Side-chain swaps in a minibinder against a DUF2564 family protein

The site on this DUF2564 family protein from Bacillaceae posed a problem of mixed chemistry. Its helices and a short loop presented aromatic and aliphatic side chains among glutamates and lysines, so a binder had to cover greasy surface while accommodating charges of both signs.

Target sequence: MTRPSEERYGYNELKQVEMAIKSAEHMVGQATRSMDEGQLQAATQALEDAKKQYYDAFSHQTGVDQAFFEFSSELIDKLSHQLDEARD

Starting binder, 84 residues: MSAAAKYVARKMLRNLLRRRIRRALERSENELERRAVEQAGSRIEENFDSIVDEIAGPGDSVDTTALELMLLLTQLIKSLLASQ

Folding the sequences together gives this model.
């Protein structure tokens, strides 16, 4: 009988990373369309929060999580470059 | 979303999934893991359109839908390994 607390912890943690990236994507999109300094600051903070959650989850990485972490890293990098271009 | 745009997005998602399945197979350490990756991949591909319909929320980008697919792939592999 399984007591998969590690799997539940891992899924919930990965879901939190997904939600943080999704939120950052929405805020970056809004900020880059508006070019509002307040929105750019908020998007930057959302992306930093997503990075922090990513690295925390990555420290618990298993072999079967590779697809998720590799794609998450690619999205975080993409959003970071979009913000860099908008901020000059 | 138009039917053409929906078709292109799903083609992009399917190609992304196949690439990640291939990479997971290359990194499998034993036959159990390899079979679990193959079975999980086959289940998602055989039901791809209905799965994407269920996980893609209104306003979700292709990228966030892809991320949800990667999470689903991970969970299915873990579930298949646990059932053995």
């Amino acid at each position: 009988m399984t007591r998969p607390s590690e799997e539940r912890y891992g899924y919930n943690e990965l879901k939190q990373v997904e939600m943080a990236i999704k939120s950052a994507e929405h805020m970056v999109g809004q900020a880059t369309r508006s070019m509002d300094e307040g929105q750019l600051q908020a998007a930057t903070q959302a992306l930093e929060d997503a990075k922090k959650q990513y690295y925390d989850a990555f420290s618990h990485q298993t072999g079967v999580d590779q697809a998720f972490f590799e794609f998450s890293s690619e999205l975080i990098d993409k959003l970071s470059h979009q913000l860099d271009e908008a901020r000059d | 979303m138009s039917a053409a745009a929906k078709y292109v997005a799903r083609k992009m998602l399917r190609n992304l999934l196949r690439r990640r399945i291939r990479r997971a197979l290359e990194r499998s350490e034993n036959e159990l893991e390899r079979r679990a990756v193959e079975q999980a991949g086959s289940r998602i591909e055989e039901n791809f359109d209905s799965i994407v319909d269920e996980i893609a929320g209104p306003g979700d980008s292709v990228d966030t839908t892809a991320l949800e697919l990667m999470l689903l792939l991970t969970q299915l592999i873990k579930s298949l390994l646990a059932s053995q």

Nothing was measured at the bench: every structure and every effect came from computation.

In the starting model, binder helix 3 laid L67, M70 and L71 around target F68, while arginines on binder helix 1 paired with target E70 and E74. Each mutant was built on and compared with the baseline, the best design so far, initially the starting binder.

The first mutant combined R23->M, D60->L and L73->F. Binder R23 had formed a salt bridge with target E70, loop residue D60 had formed another with target K22, and L73 had grazed target A67. Predicted binding was weaker. The new F73 rested against A67, but both bridges were gone, as was the hydrogen bond from binder S61 to target E25. The added packing, and a new pairing of binder E68 with K22, apparently did not repay those polar losses.

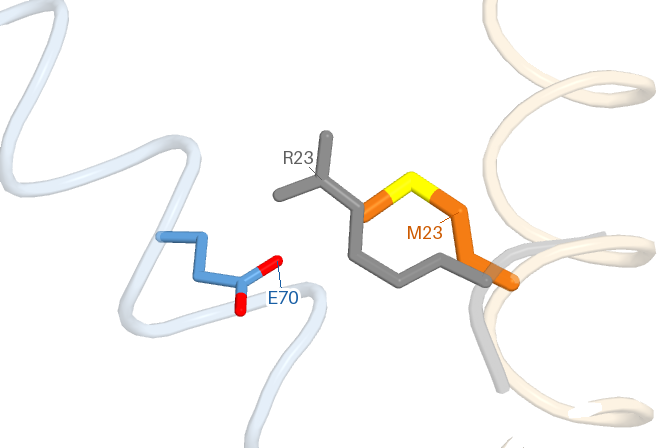
R23->M near target E70, with the old side chain gray, the new one orange and target residues blue. Only one of the repeated predictions is pictured each time, with dashes for its possible hydrogen bonds; a bond that most other predictions lack is treated as absent in the text.

Next came E68->G, L71->F and K78->Q, all on helix 3. Binder E68 had paired with target K15, L71 had nestled among target Y11, L14, K15 and F68, and binder K78 had reached target V64 and D65. The swaps were predicted to destabilize the complex severely. No reliable placement of the binder emerged, so there were no new contacts to read. Glycine may have loosened the helix, but its effect was not isolated.

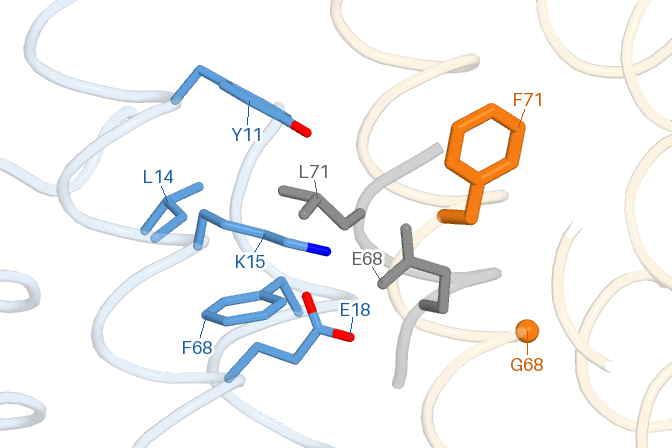
L71->F and E68->G overlaid on the baseline pose, near target Y11, L14, K15, E18 and F68.

Another mutant carried R23->H, L71->P and K78->R, changing the binder's bridge to target E70, its leucine beside target Y11 and F68, and its bridge to target D65. Predicted binding was far weaker, and the docking became uncertain. Proline lacks the amide hydrogen that a helix relies on, which made it the leading suspect.

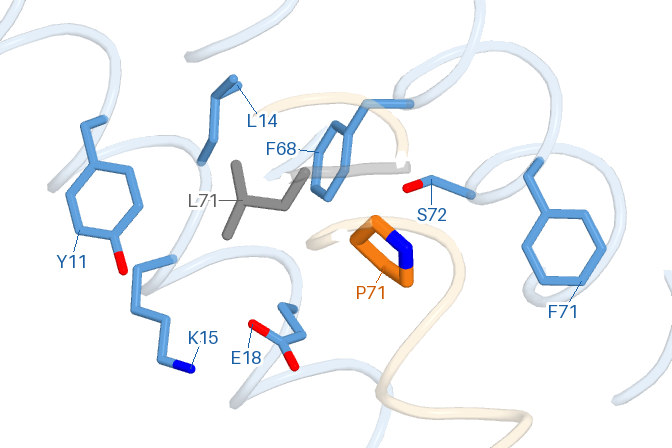
L71->P overlaid on the baseline pose, near target Y11, L14, K15 and F68.

L67->Q was tried alone. This helix 3 leucine had sat in a pocket lined by target E18, I21, F68, F71 and S72. The swap was expected to hurt badly, and the binder had no dependable position. Burying a polar amide against largely nonpolar walls probably cost hydration without returning enough hydrogen bonds.

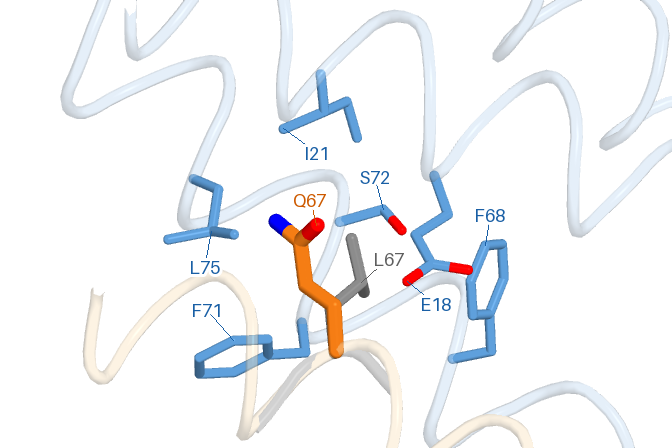
L67->Q overlaid on the baseline pose, among target E18, I21, F68, F71 and S72.

L67->W, M70->V, T74->V and K78->G ran along the contact face of helix 3. Binder L67 had filled the pocket, M70 had covered target A67, F68 and F71, and T74 and K78 had met target V64 and D65, with T74 hydrogen bonding to the V64 backbone. A large destabilization was predicted, with no clear binding mode. Tryptophan may have overfilled the pocket, and valine and glycine favor helices less than the methionine and lysine they replaced, but the causes could not be separated.

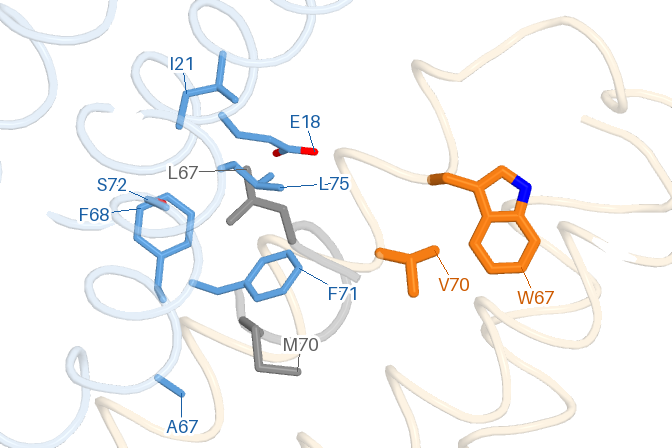
L67->W and M70->V overlaid on the baseline pose, near target I21, A67, F68 and F71.

The next mutant joined R23->K, D60->W, T64->Y and M70->L. Binder R23 had paired with target E70, D60 and T64 had both met target K22, and M70 had lain against target F68 and F71. Predicted binding fell sharply, and the arrangement of the chains was unresolved. Two bulky rings near K22 might have crowded that edge while also removing a salt bridge.

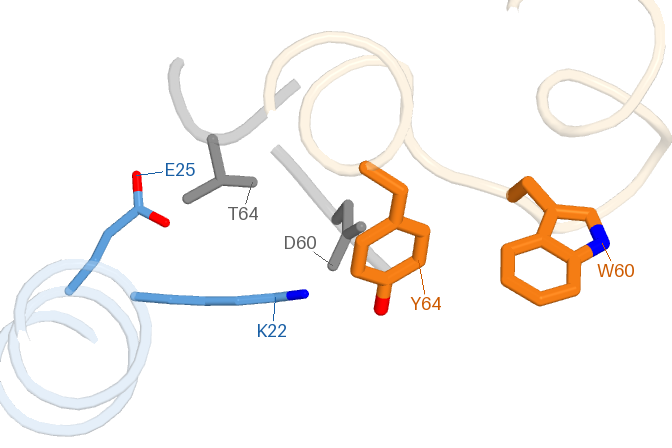
T64->Y and D60->W overlaid on the baseline pose, beside target K22 and E25.

A24->Q changed a helix 1 alanine that had made no consistent contact with the target. It was predicted to stabilize the complex, and this mutant became the baseline. The glutamine hydrogen bonded to the backbone of target G63 and V64 and leaned on V64, which binder E33 now touched too. Its reach and its amide probably suited the exposed loop backbone well enough to outweigh two lost links, from binder R27 to target Q66 (a hydrogen bond) and from binder K78 to target D65 (a salt bridge).

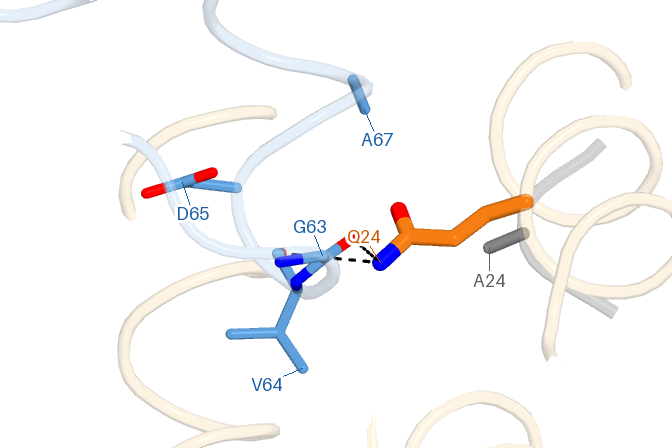
A24->Q beside target G63, V64, D65 and A67.

With Q24 in place, D63->S altered a helix 3 aspartate that had touched target L75 and bridged to target K78 while lying near the like charge of target E25. Predicted binding was weaker. Serine kept the L75 contact, and the binder's own K78 regained target D65, but the bridge to target K78 vanished. That attraction seemed to be worth more than relief from E25.

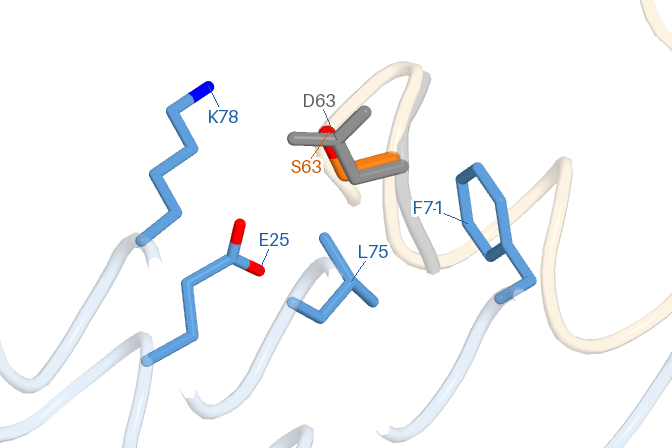
D63->S among target E25, F71, L75 and K78.

L67->K replaced the leucine enclosed by target E18, I21, F68, F71 and S72. The swap was predicted to destabilize the complex greatly, leaving no trustworthy structure. Even with E18 close by, burying a charge in this pocket was probably too costly.

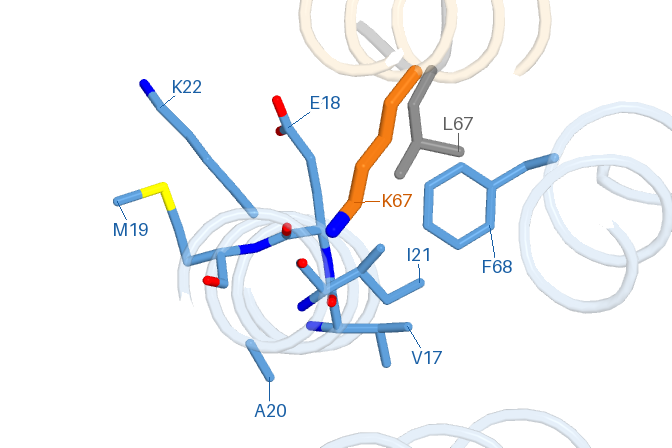
L67->K overlaid on the baseline pose, near target E18, I21, K22 and F68.

R20->A, L25->A, S42->R and L71->F came together. Binder R20 had bridged to target E70 and E74, and L71 had lain by target Y11 and F68, whereas L25 and S42 had no lasting target partners. The combination was expected to hurt severely, and the binder could not be placed with confidence. Losing the arginine's bridges or disturbing the binder's own fold were both plausible causes.

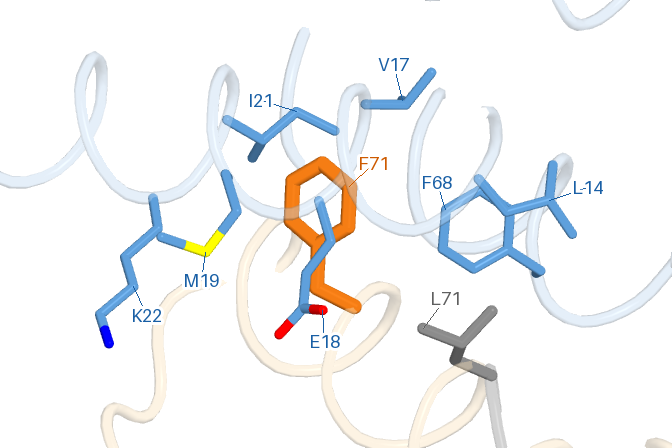
L71->F overlaid on the baseline pose, near target L14, E18, I21 and F68.

A further mutant held R27->Q, D63->I, A66->L and E68->F. Binder R27, D63 and E68 had paired with target E70, K78 and K15 respectively, and A66 had touched target F71. Predicted binding was much weaker, with a geometry too uncertain to interpret. Removing these charged partners at once likely stripped complementarity from the rim of the site.

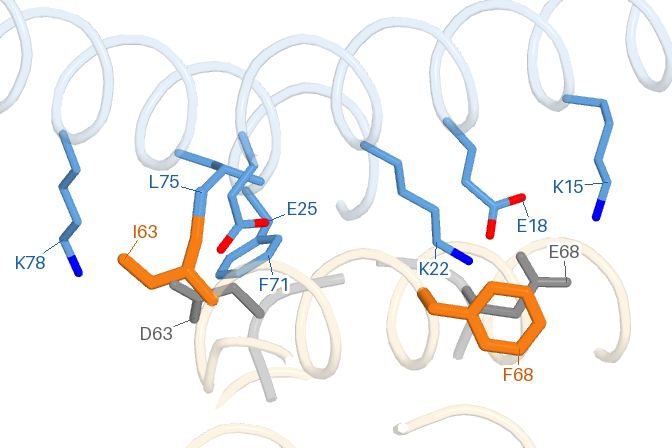
D63->I and E68->F near target K15, E18, E25 and K78.

R20->L, R27->D and L71->K changed two binder arginines that had paired with target E70, along with the leucine against target Y11, L14, K15 and F68. The complex was predicted to be far less stable, and no credible docking remained. By inference, aspartate would face the acidic E70, while lysine would enter a greasy patch beside the basic K15.

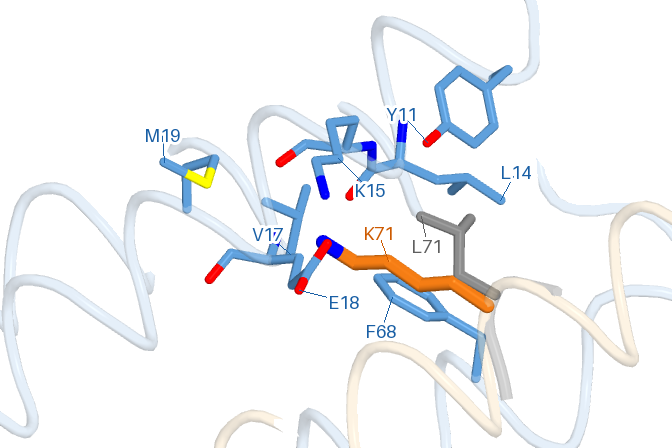
L71->K overlaid on the baseline pose, near target Y11, L14, K15 and F68.

L67->V put a shorter hydrophobic residue where leucine had spanned target E18, I21, F68, F71 and S72. Predicted binding was far weaker. Valine reached only the two phenylalanines; binder Q24 also lost its hydrogen bond to target V64, and binder E68 its bridge to target K15. Hydrophobicity alone seemed insufficient, as the pocket appeared to need leucine's length and shape.

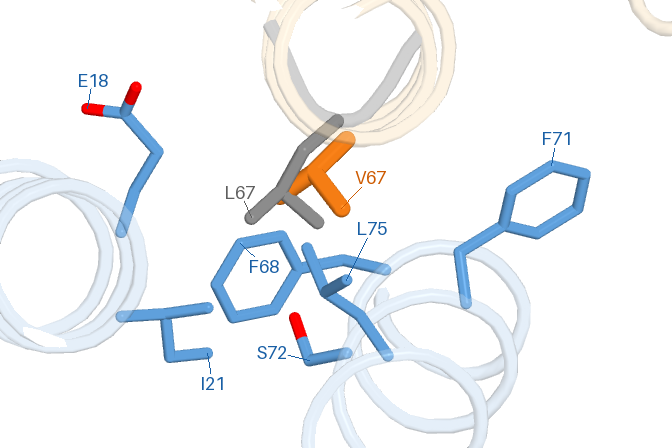
L67->V among target E18, I21, F68, F71, S72 and L75.

T64->I, A66->L and I77->V altered helix 3 residues that had touched target K22, F71 and V64 respectively. Together they were expected to help, and all three joined Q24 in the baseline. Binder I64 now spread across target I21, K22 and E25, while L66 and V77 kept their predecessors' partners. Helix 1 gave up contacts from L16 to target F71, R20 to target E70 and Q24 to target G63. Broader nonpolar packing may have compensated, though no single swap could be credited.

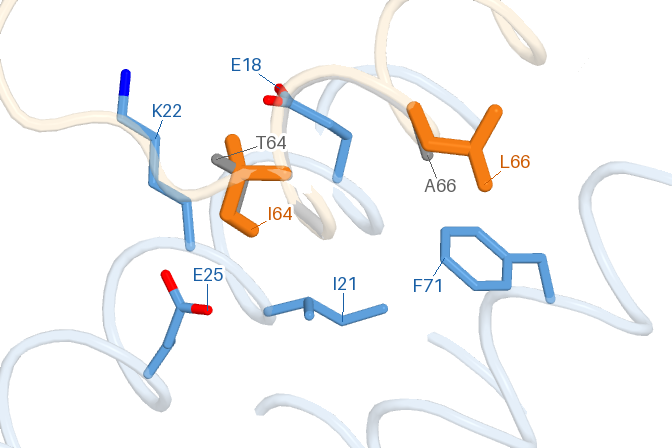
T64->I and A66->L near target E18, I21, K22, E25 and F71.

Q24->A, I64->V, Q75->S and V77->I followed. Binder Q24 had hydrogen bonded to target V64, I64 had covered target I21, K22 and E25, Q75 had touched target Y11, and V77 had touched target V64. This set was predicted to destabilize the complex heavily, and the binder's position became indefinite. Three of the swaps shortened contacting side chains, which presumably loosened several parts of the interface at once.

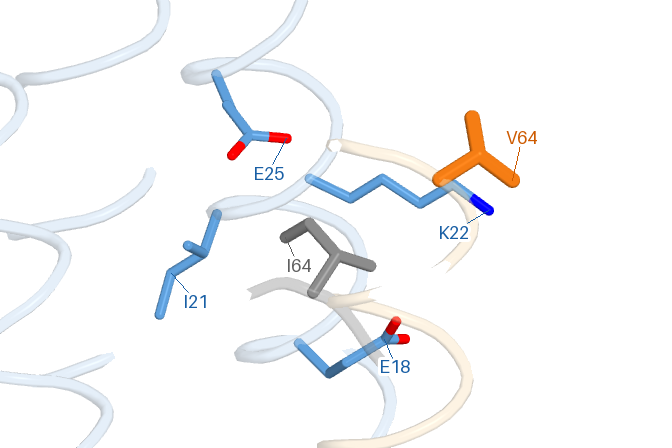
I64->V overlaid on the baseline pose, near target E18, I21, K22 and E25.

Another mutant combined V8->R, G57->E, M70->L and L71->F. Binder V8 and G57 had made no regular target contact, M70 by now touched only target A67, and L71 lay among target Y11, L14, K15 and F68. Predicted binding was stronger, and all four swaps were kept. Binder E57 bridged to target K22, L70 covered target A67, F68 and F71, and the new phenylalanine retained leucine's neighbors, while R8 found no steady partner. Binder Q24 added a contact with target Q66 and a hydrogen bond to the target A67 backbone. The extra bridge and fuller packing were likely contributors. L71->F and M70->L had both appeared in mutants with much weaker predicted binding, suggesting that their companions or context had driven those losses.

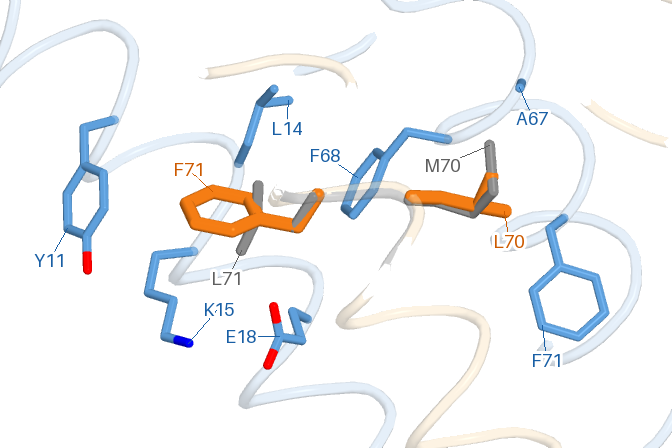
L71->F and M70->L among target Y11, L14, K15, A67, F68 and F71.

That mutant was the best overall, with a confidently modelled interface and far stronger predicted binding than the start. It carried V8->R, A24->Q, G57->E, T64->I, A66->L, M70->L, L71->F and I77->V.

Final binder: MSAAAKYRARKMLRNLLRRRIRRQLERSENELERRAVEQAGSRIEENFDSIVDEIAEPGDSVDITLLELLFLLTQLVKSLLASQ

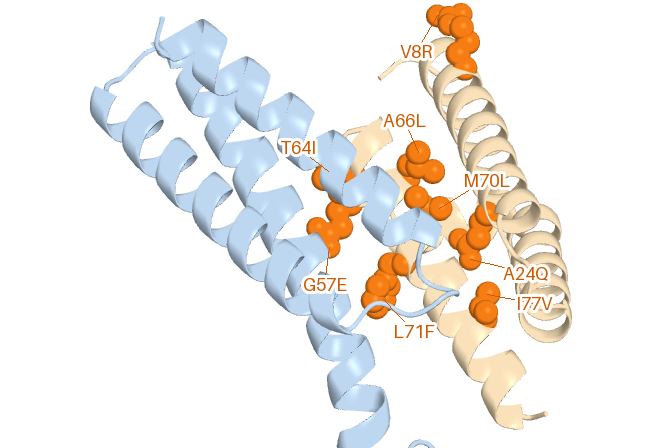
The whole final complex, with the target pale blue, the binder pale orange and side chains that differ from the start as orange spheres.

Against this target, the predictions favored a hydrophobic face on binder helix 3, centered on leucine at position 67 in the pocket by target I21, F68 and F71. Glutamine, lysine and valine there were each enough to weaken predicted binding greatly. Around it, the favored design had aliphatic residues at binder positions 64, 66, 70 and 77 and phenylalanine at 71, although these were supported only in groups.

At the rim, the predictions favored polar partners: glutamine at binder position 24 to reach the target's loop backbone, arginines at 20, 23 and 27 facing target E70 and E74, acids at 57 and 60 facing target K22, and aspartate at 63 facing target K78. Of these, only positions 24 and 63 were tested singly. The predictions disfavored mutants that traded rim salt bridges for greasy side chains, put charge into the hydrophobic face, or introduced proline or glycine into the contact helix.